# Recognition of a helical face: a nanobody against DdrOP3

The target is the HTH-type transcriptional regulator DdrOP3, a bacterial protein.

Target sequence: MNVNIQLGMRIKYLRIQNAWSQEDLAFEAEINKNYLSDLERGTRNPTLKIIEKIASAFKISISELCKGISTFSD

Starting nanobody, numbered sequentially along the chain: QVQLQESGGGLVQAGGSLRLSCAASGSISDDYLMTWYRQAPGKQREWVATMDSDGRTAYASSVEGRFTLSRDNAKNTVYLQMNSLKPEDTAVYYCNLLEDSSQYWGQGTQVTVSS

Structure prediction before any mutation:
């Protein structure tokens, strides 16, 4: 499974666990809502800085945000 | 106040197929994750597959290519089509709904794959 798809599903999981809309997370992370929508779909290749902004919005580390994302992607 | 009901489990020979259903009663938001987990005796519960509210799917590597999620929005039901079943797929399968910070669990359905 593609690493960007894995990240997108992880972001959506955490967002819904926080009872946030995409607009809520986009506001908190200071990123564009449409860009976030594409991220959750796995159609963007985000920079480490974007990943950091999202992790900060959830008040977790980058390591925790990327939890469960495989390094053995096919 | 969502209740989930799994169905479709049973006994099947290796190489066979089953289709599991997870029917949700009550109102579901437009922003959710519906996940199948499974648990074999003496083992930890493991993730199998997830479908989001937009219909996107993700699968564990152990089932990818063999299991397929689908849904019927009119019935609030997600299906797990399980093909090319192996004895290692034997487990109780649980569906889980995550919405609005709440998780709802079904009671599980047994799948047994004989060799």
């Amino acid at each position: 499974m593609n690493v960007n798809i894995q990240l997108g599903m992880r972001i959506k999981y955490l967002r819904i666990q926080n009872a946030w809309s995409q607009e809520d997370l986009a506001f908190e992370a200071e990123i564009n809502k449409n860009y976030l929508s594409d991220l959750e779909r796995g159609t963007r290749n985000p920079t480490l800085k974007i990943i950091e902004k999202i992790a900060s919005a959830f008040k977790i580390s980058i390591s925790e945000l990327c939890k469960g994302i495989s390094t053995f992607s096919d | 106040q969502v209740q989930l009901q799994e169905s479709g489990g049973g006994l099947v020979q290796a190489g066979g197929s089953l289709r599991l259903s997870c029917a949700a009663s009550g109102s579901i938001s437009d922003d959710y994750l519906m996940t199948w987990y499974r648990q074999a005796p003496g083992k930890q519960r493991e993730w199998v597959a997830t479908m989001d509210s937009d219909g996107r799917t993700a699968y564990a590597s152990s089932v990818e290519g063999r299991f397929t999620l689908s849904r019927d929005n009119a019935k609030n039901t997600v299906y797990l089509q399980m093909n090319s079943l192996k004895p290692e797929d034997t487990a109780v399968y649980y569906c889980n709904l995550l919405e609005d910070s709440s998780q709802y669990w079904g009671q599980g359905t047994q799948v047994t794959v004989s060799s």

The structures and the changes in binding described here are all computed by a model; none of them has been observed in an experiment.

## CDR3 beside Tyr13 and Ile16

The first step places asparagine in place of Leu98, in the binder's CDR3 loop. For the asparagine variant, binding to the target probably deteriorates, and by a large margin. In the starting design, Leu98 lies against the target's Tyr13 and Ile16. With Asn98, the model no longer settles on a reliable placement, so there are no new contacts to read. A likely reason is polarity: asparagine carries a polar amide where leucine offers a purely nonpolar surface to its two neighbors. Leu98 stays.

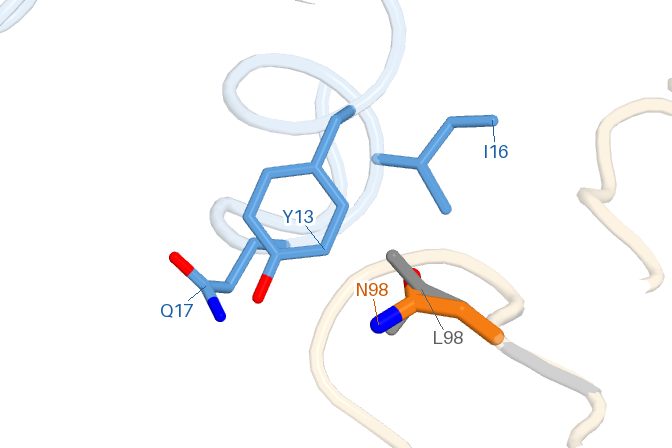
Asparagine in place of Leu98, laid onto the earlier pose near the target's Tyr13, Ile16 and Gln17; the old side chain is gray, the new one orange and the target's residues blue. In every panel, a dashed line is a polar contact in that particular model; a bond that most other predictions lack is treated as absent in the text.

The next step stays in CDR3, with glycine in place of Ser101. In the glycine variant, the binder's predicted hold on the target is stronger. Residue 101 meets the target through its backbone, which shares a hydrogen bond with the backbone of the target's Ile16, and this bond is present before and after the mutation. Elsewhere, the salt bridge between the binder's Asp31 and the target's Lys12 is no longer seen. The listed contacts therefore do not explain the gain. Gly101 is carried forward into the running best.

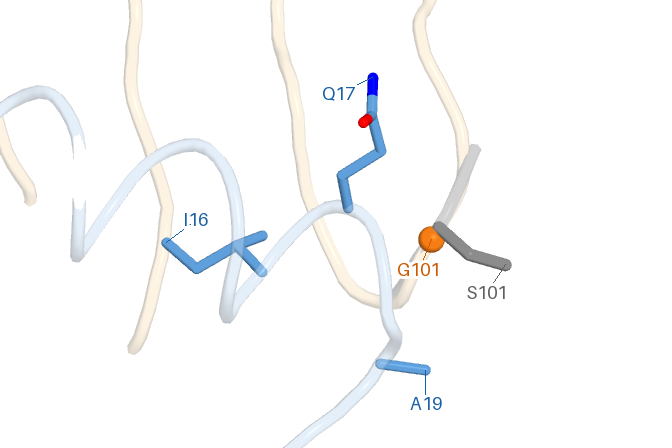
Glycine in place of Ser101, near the target's Ile16, Gln17 and Ala19.

## CDR2 beside Arg41, and the tip of CDR3

Attention moves to CDR2, with tyrosine in place of Arg56. If we introduce this tyrosine, what we will see, according to the model, is steady binding. In the running best, the side chain of Arg56 hydrogen-bonds to the backbone of the target's Arg41 and lies against that residue. Tyr56 also makes a hydrogen bond to Arg41 and rests on it. At a distance, the binder's Gln103 gains a hydrogen bond to the target's Tyr13, while the binder's Asp54 loses its salt bridge with Lys12. These changes may roughly cancel. The running best keeps Arg56.

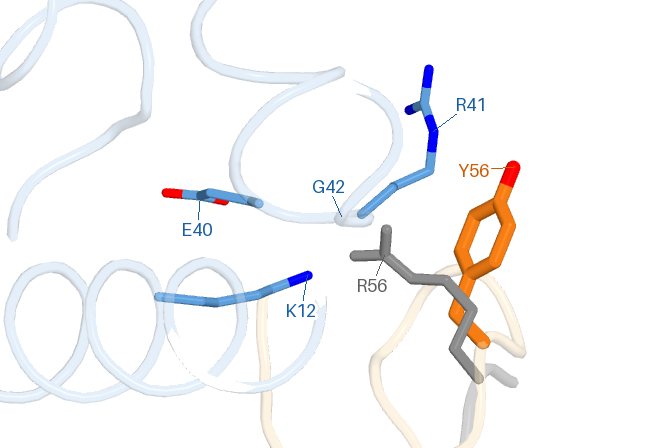
Tyrosine in place of Arg56, near the target's Lys12, Glu40, Arg41 and Gly42.

Back in CDR3, the following step tries valine in place of Asp100. Note on valine at position 100: predicted binding goes down. Asp100 only grazes the target's Ile16 and Ala19, whereas Val100 settles firmly against both. The surroundings shift as well. The binder's Asp31 regains its salt bridge with Lys12 but leaves Ile16, which Leu33 now touches, and the backbone hydrogen bond between Gly101 and Ile16 disappears. The added nonpolar contact perhaps does not repay the loss of that bond. Asp100 remains in the running best.

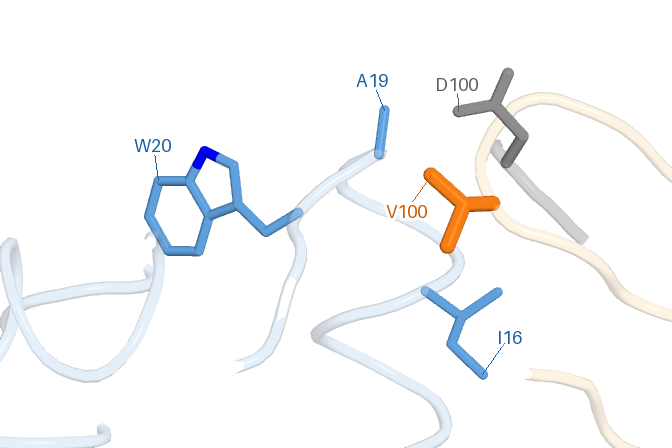
Valine in place of Asp100, near the target's Ile16, Ala19 and Trp20.

## CDR2 across Met9, Lys12 and Arg41

Position 56 returns, this time with isoleucine in place of Arg56. It seems that the isoleucine variant binds the target much more strongly than the running best, as far as the model can tell. Arg56 hydrogen-bonds to the backbone of Arg41 and lies against it. Ile56 gives up the hydrogen bond but touches both Arg41 and the target's Met9, and the salt bridge between the binder's Asp31 and Lys12 is back. Removing a positive charge from beside Arg41 is unlikely to be the whole story, because tyrosine also removes it without a gain. The nonpolar contact with Met9 is a more plausible contributor. Ile56 joins the running best.

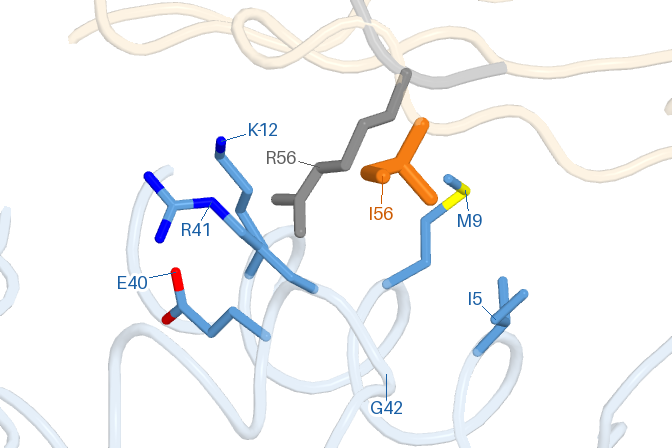
Isoleucine in place of Arg56, near the target's Ile5, Met9, Lys12 and Arg41.

Three mutations now arrive together: aspartate in place of Ser53 and glutamate in place of Asp54, both in CDR2, and glutamine in place of Glu99 in CDR3. For this triple variant, binding to the target probably improves. Ser53 makes a hydrogen bond to the target's Lys12; Asp53 makes a salt bridge with it. Asp54 forms a salt bridge with Lys12, while Glu54 forms one with Arg41 instead. Residue 99 merely brushes Ile16 in either form. Acidic side chains suit these two basic residues, and the pair at 53 and 54 now engages both, but the step cannot tell which mutation matters. All three are carried forward.

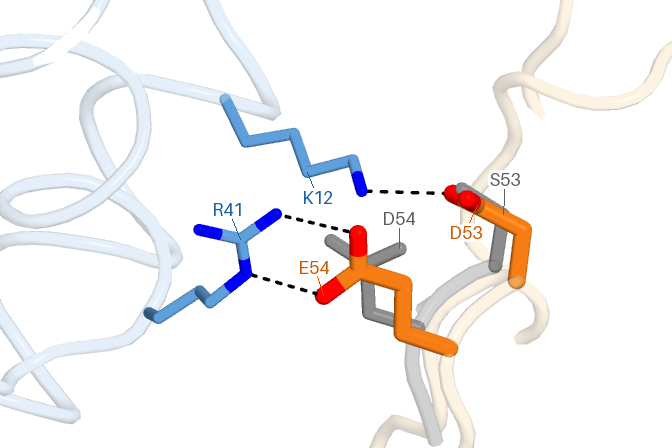
Aspartate in place of Ser53 and glutamate in place of Asp54, near the target's Lys12 and Arg41.

Next comes tyrosine in place of Thr50, at the start of CDR2. In the tyrosine variant, the binder's predicted hold on the target is weaker. Thr50 rests on the target's Met9, and so does Tyr50, but the binder's neighboring Ala58 loses its own contact with Met9. The much larger aromatic side chain may be taking space that Ala58 had used. The running best keeps Thr50.

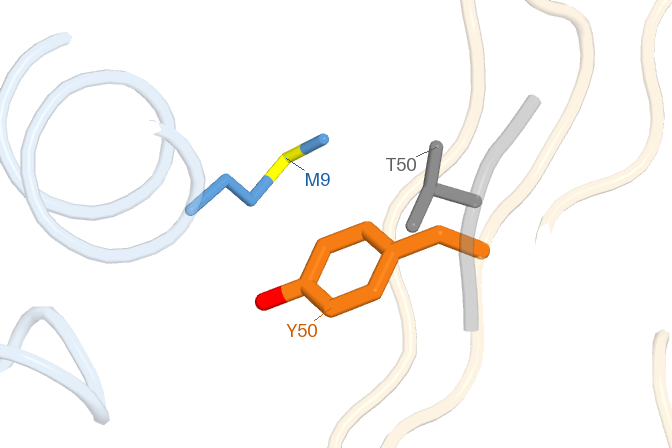
Tyrosine in place of Thr50, near the target's Met9.

Tyrosine is then tried in place of Glu54. If we introduce it, what the model leads us to expect is steady binding. Glu54 holds the target's Arg41 through a salt bridge; Tyr54 loses that charge pairing but lies against the same residue. Contact between an aromatic ring and a positively charged side chain can be favorable, which may be why so little changes. Glu54 stays in place.

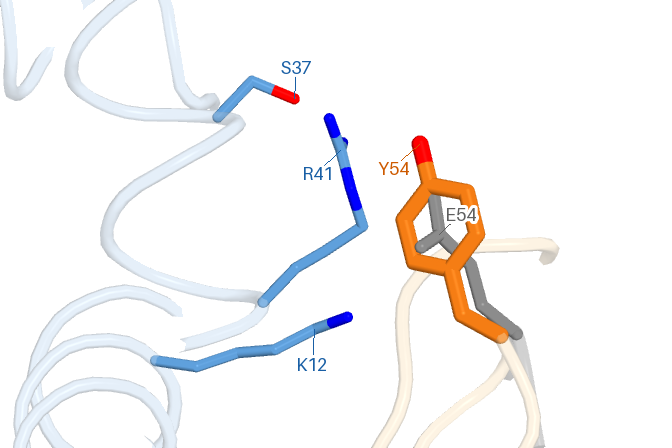
Tyrosine in place of Glu54, near the target's Lys12, Ser37 and Arg41.

Another set of three falls within CDR2: arginine in place of Thr50, tyrosine in place of Ile56 and leucine in place of Ala58. Note on this triple variant: predicted binding goes down, and steeply. In the running best, all three residues touch the target's Met9, and Ala58 also reaches Met1. With the mutations in place, the model gives no dependable arrangement of the complex. Adding a charge and more bulk to a small nonpolar patch is a reasonable suspect, though the blame cannot be divided among the three. None is kept.

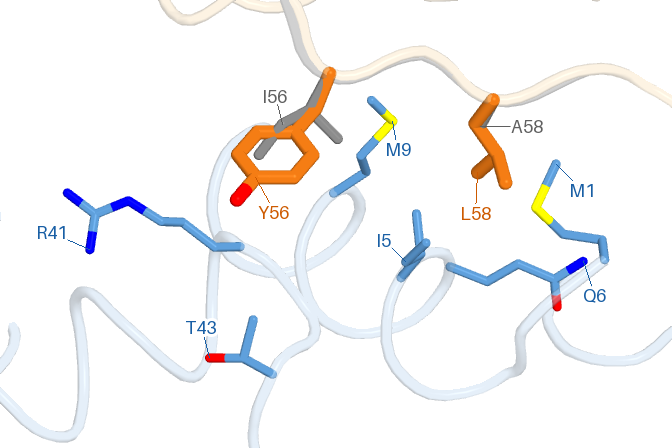
Tyrosine in place of Ile56 and leucine in place of Ala58, laid onto the earlier pose near the target's Met1, Ile5, Met9 and Arg41.

## All three loops, and the edge at Met1

One mutation in each loop makes up the following step: phenylalanine in place of Asp31 in CDR1, aspartate in place of Glu54 in CDR2 and methionine in place of Gln103 in CDR3. It seems that this variant binds the target far less strongly than the running best, by the model's estimate. Asp31 forms salt bridges with the target's Lys12 and Arg15 and lies against Ile16; Phe31 only skims Ile16. Asp54 comes near Lys12 and Arg41 without the salt bridge to Arg41 that Glu54 makes. Met103 touches Tyr13, to which Gln103 hydrogen-bonds. The loss of charge pairing may well contribute, but the three effects cannot be separated. The running best is unchanged.

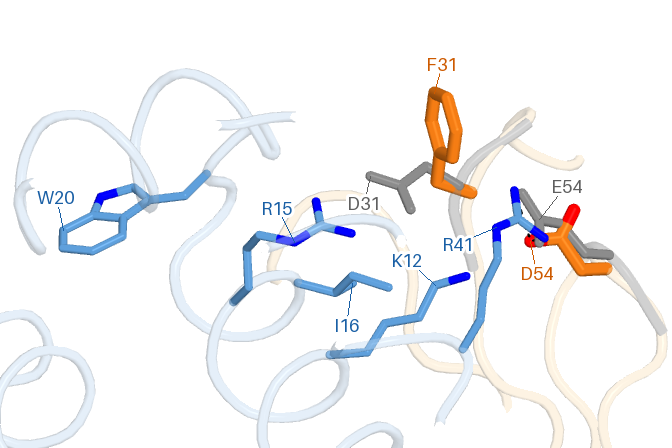
Phenylalanine in place of Asp31 and aspartate in place of Glu54, near the target's Lys12, Arg15, Ile16 and Arg41.

At the end of CDR2, leucine is placed in place of Tyr59. For the leucine variant, binding to the target probably persists unchanged. Tyr59 has only a marginal contact with the target's Met1, and Leu59 has no lasting contact at all. With so little interaction at stake, a flat result is unsurprising. Tyr59 stays.

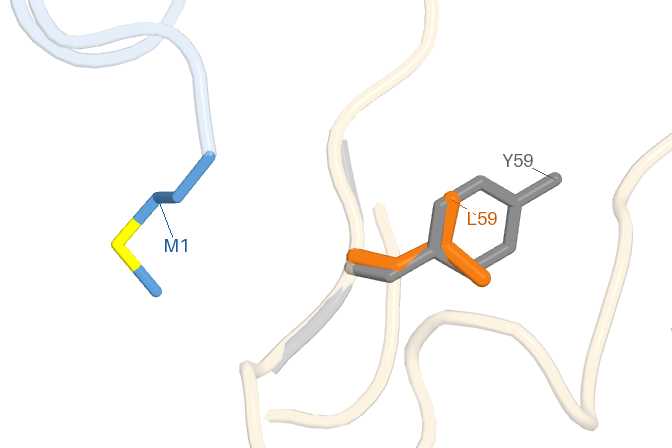
Leucine in place of Tyr59, near the target's Met1.

Position 100 in CDR3 comes up again, now with leucine in place of Asp100. In the leucine variant, the binder's predicted hold on the target is unchanged. Both Asp100 and Leu100 skirt the target's Ile16 and Ala19 without settling on them. Neither charge nor greasiness seems to count for much in so slight a contact. The running best retains Asp100.

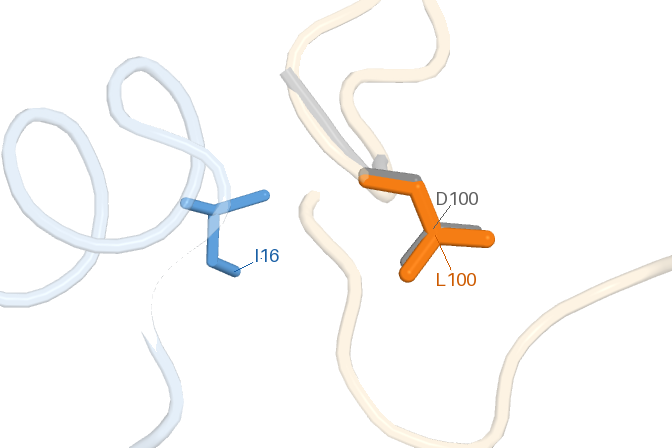
Leucine in place of Asp100, near the target's Ile16.

The next variant combines tyrosine in place of Asp53 in CDR2 with tryptophan in place of Leu98 and tyrosine in place of Gly101, both in CDR3. If we introduce these three mutations, what we will see is much looser binding, the model predicts. In the running best, Asp53 forms a salt bridge with the target's Lys12, Leu98 lies against Tyr13, Ile16 and Gln17, and the backbone of Gly101 hydrogen-bonds with that of Ile16. The variant has no trustworthy placement, so the fate of each contact is unknown. Three large aromatic side chains may simply be too bulky here, but no single one can be held responsible. All three are dropped.

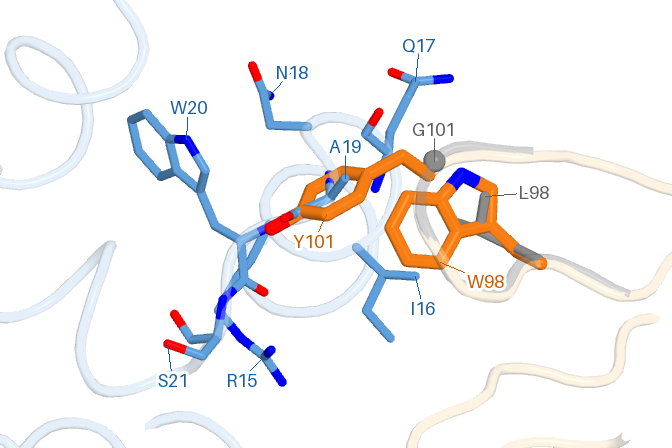
Tryptophan in place of Leu98 and tyrosine in place of Gly101, laid onto the earlier pose near the target's Ile16, Gln17, Asn18 and Ala19.

Glutamate in place of Asp100 follows. Note on this glutamate: predicted binding stays put. The longer acidic side chain grazes the target's Ile16 and Ala19, just as Asp100 does. The charge is kept and the contact remains minor, so little is expected to change. Asp100 is retained.

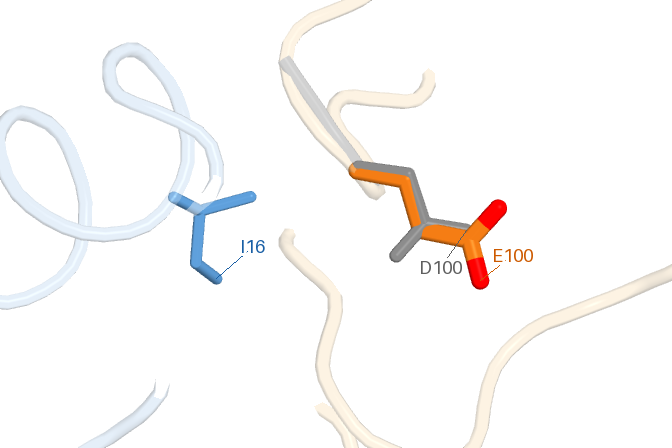
Glutamate in place of Asp100, near the target's Ile16.

## CDR1, and Met1 once more

In CDR1, asparagine now stands in place of Asp31. It seems that the asparagine variant binds the target less strongly than the running best, again as a prediction. Asp31 forms salt bridges with the target's Lys12 and Arg15 and rests on Ile16. Asn31 keeps the contact with Ile16 and loses both salt bridges. Since the two side chains are nearly the same size, the missing negative charge is the likeliest reason. Asp31 stays.

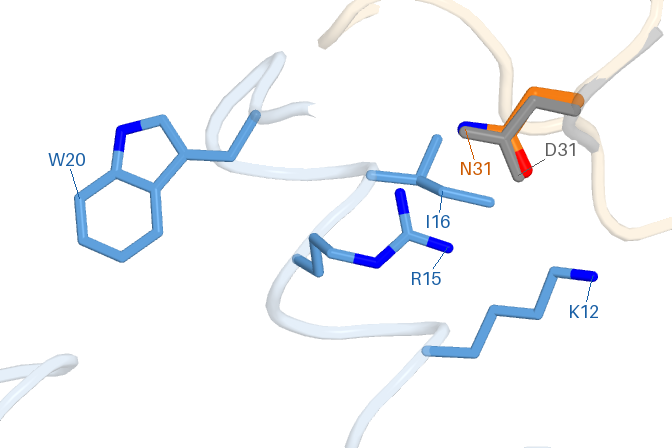
Asparagine in place of Asp31, near the target's Lys12, Arg15, Ile16 and Trp20.

Arginine in place of Tyr59 revisits the end of CDR2. For the arginine variant, binding to the target probably persists unchanged. Tyr59 has its faint contact with the target's Met1, and Arg59 finds no steady partner. As with leucine here, there is little contact to lose. The running best keeps Tyr59.

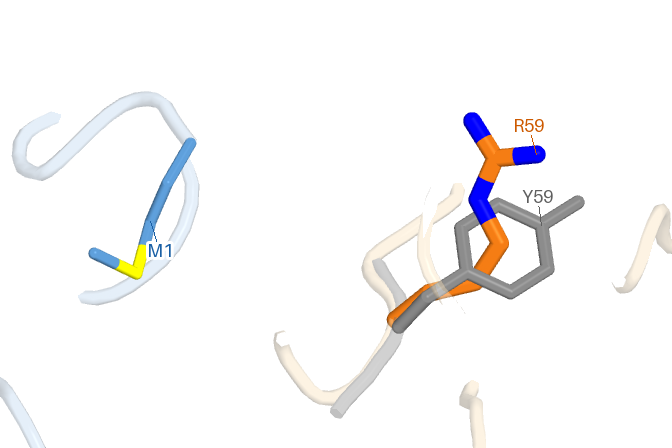
Arginine in place of Tyr59, near the target's Met1.

CDR1 is also the site of valine in place of Leu33. In the valine variant, the binder's predicted hold on the target is weaker. Leu33 lies against both Lys12 and Tyr13 of the target; Val33 still touches Lys12 but no longer Tyr13. Valine is nonpolar too, so its smaller size probably explains the lost contact. Leu33 stays.

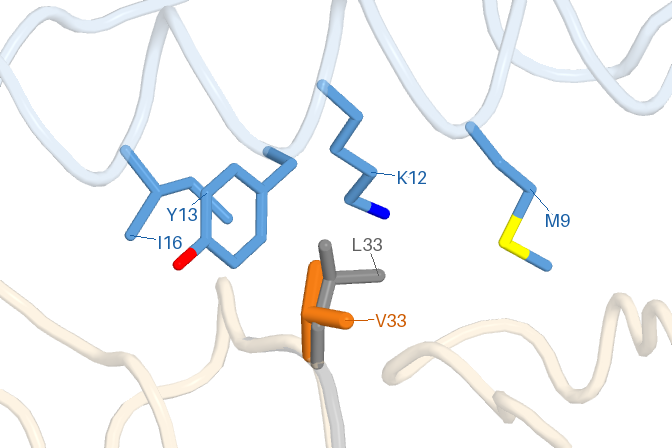
Valine in place of Leu33, near the target's Met9, Lys12, Tyr13 and Ile16.

## CDR3 along Ile16 to Ala19

The next step joins leucine in place of Asp53 in CDR2 to glycine in place of Asp100 and leucine in place of Gly101 in CDR3. If we introduce all three, what we will see is far looser binding, in the model's view. Asp53 has its salt bridge with the target's Lys12, Asp100 its glancing contact with Ile16 and Ala19, and Gly101 its backbone hydrogen bond with Ile16. The variant yields no pose clear enough to show what replaces them. Losing the charge at 53 and adding bulk at 101 could both hurt, but this step does not separate them. The running best stands.

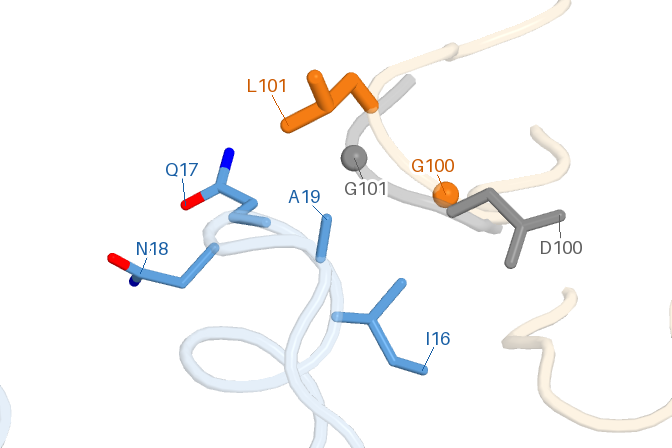
Leucine in place of Gly101 and glycine in place of Asp100, near the target's Ile16, Gln17, Asn18 and Ala19.

Leucine in place of Gly101 is then tested alone. Note on leucine at position 101: predicted binding goes down, again by a large margin. The backbone hydrogen bond with the target's Ile16 is gone, and Leu101 lies against Gln17, Asn18 and Ala19 instead. The bulk of leucine is probably incompatible with the close backbone contact that glycine allows. Gly101 stays.

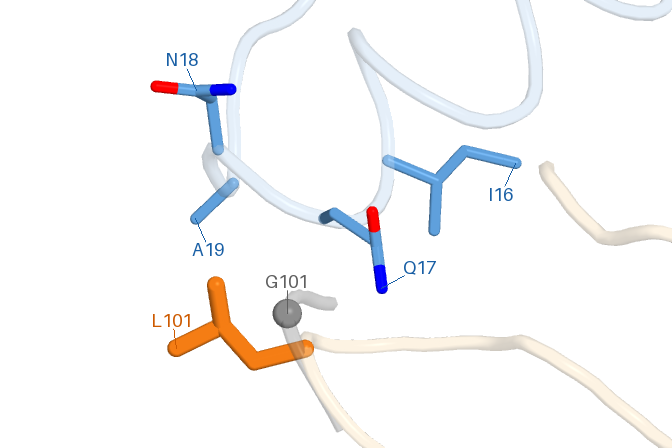
Leucine in place of Gly101, near the target's Ile16, Gln17, Asn18 and Ala19.

The overall best design is therefore the one carrying Asp53, Glu54, Ile56, Gln99 and Gly101, and its predicted binding is far better than that of the starting nanobody.

Final design: QVQLQESGGGLVQAGGSLRLSCAASGSISDDYLMTWYRQAPGKQREWVATMDDEGITAYASSVEGRFTLSRDNAKNTVYLQMNSLKPEDTAVYYCNLLQDGSQYWGQGTQVTVSS

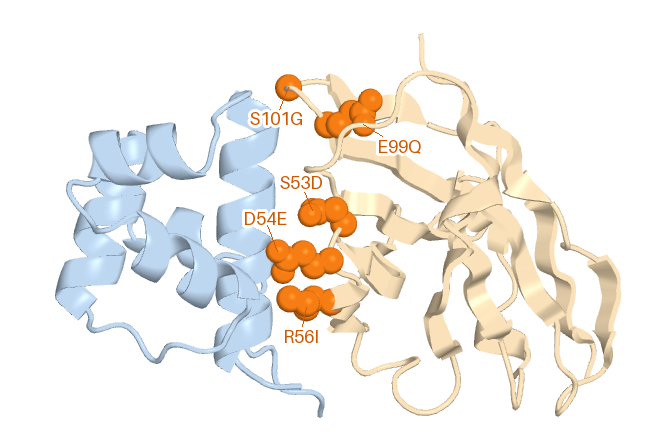
The whole final complex, with the target in pale blue, the binder in pale orange and the side chains that differ from the start as orange spheres.

## What this target wants from a binder

The predictions favor a binder that matches a basic and nonpolar helical face with acidic and nonpolar side chains of its own. In CDR1, position 31 wants a negative charge for the target's Lys12 and Arg15, since asparagine alone weakens the predicted binding. Position 33 wants leucine, long enough to reach Tyr13 as well as Lys12.

In CDR2, position 56 favors isoleucine over arginine or tyrosine, in keeping with its contact with Met9. Position 50 is better small, as threonine, than as tyrosine. Ala58 also touches Met9, but its replacement is tried only in company. Aspartate at 53 and glutamate at 54 suit Lys12 and Arg41, though their benefit comes as part of a set; at 54, tyrosine does about as well as glutamate. Asp52, which pairs with Lys12, is never varied.

In CDR3, position 98 favors leucine: asparagine is predicted to be very poor, and tryptophan appears only in a failed combination. Position 101 favors glycine over serine and strongly disfavors leucine, so bulk is best avoided beside the backbone of Ile16. Gln103 hydrogen-bonds to Tyr13, but its own worth is not isolated.

Other positions look more forgiving. Position 59 accepts tyrosine, leucine or arginine with little predicted change, and position 100 accepts aspartate, glutamate or leucine, although valine there does worse in an earlier background. The predictions thus favor protecting the charge pairs and the nonpolar contacts first, and spending variation at the edges.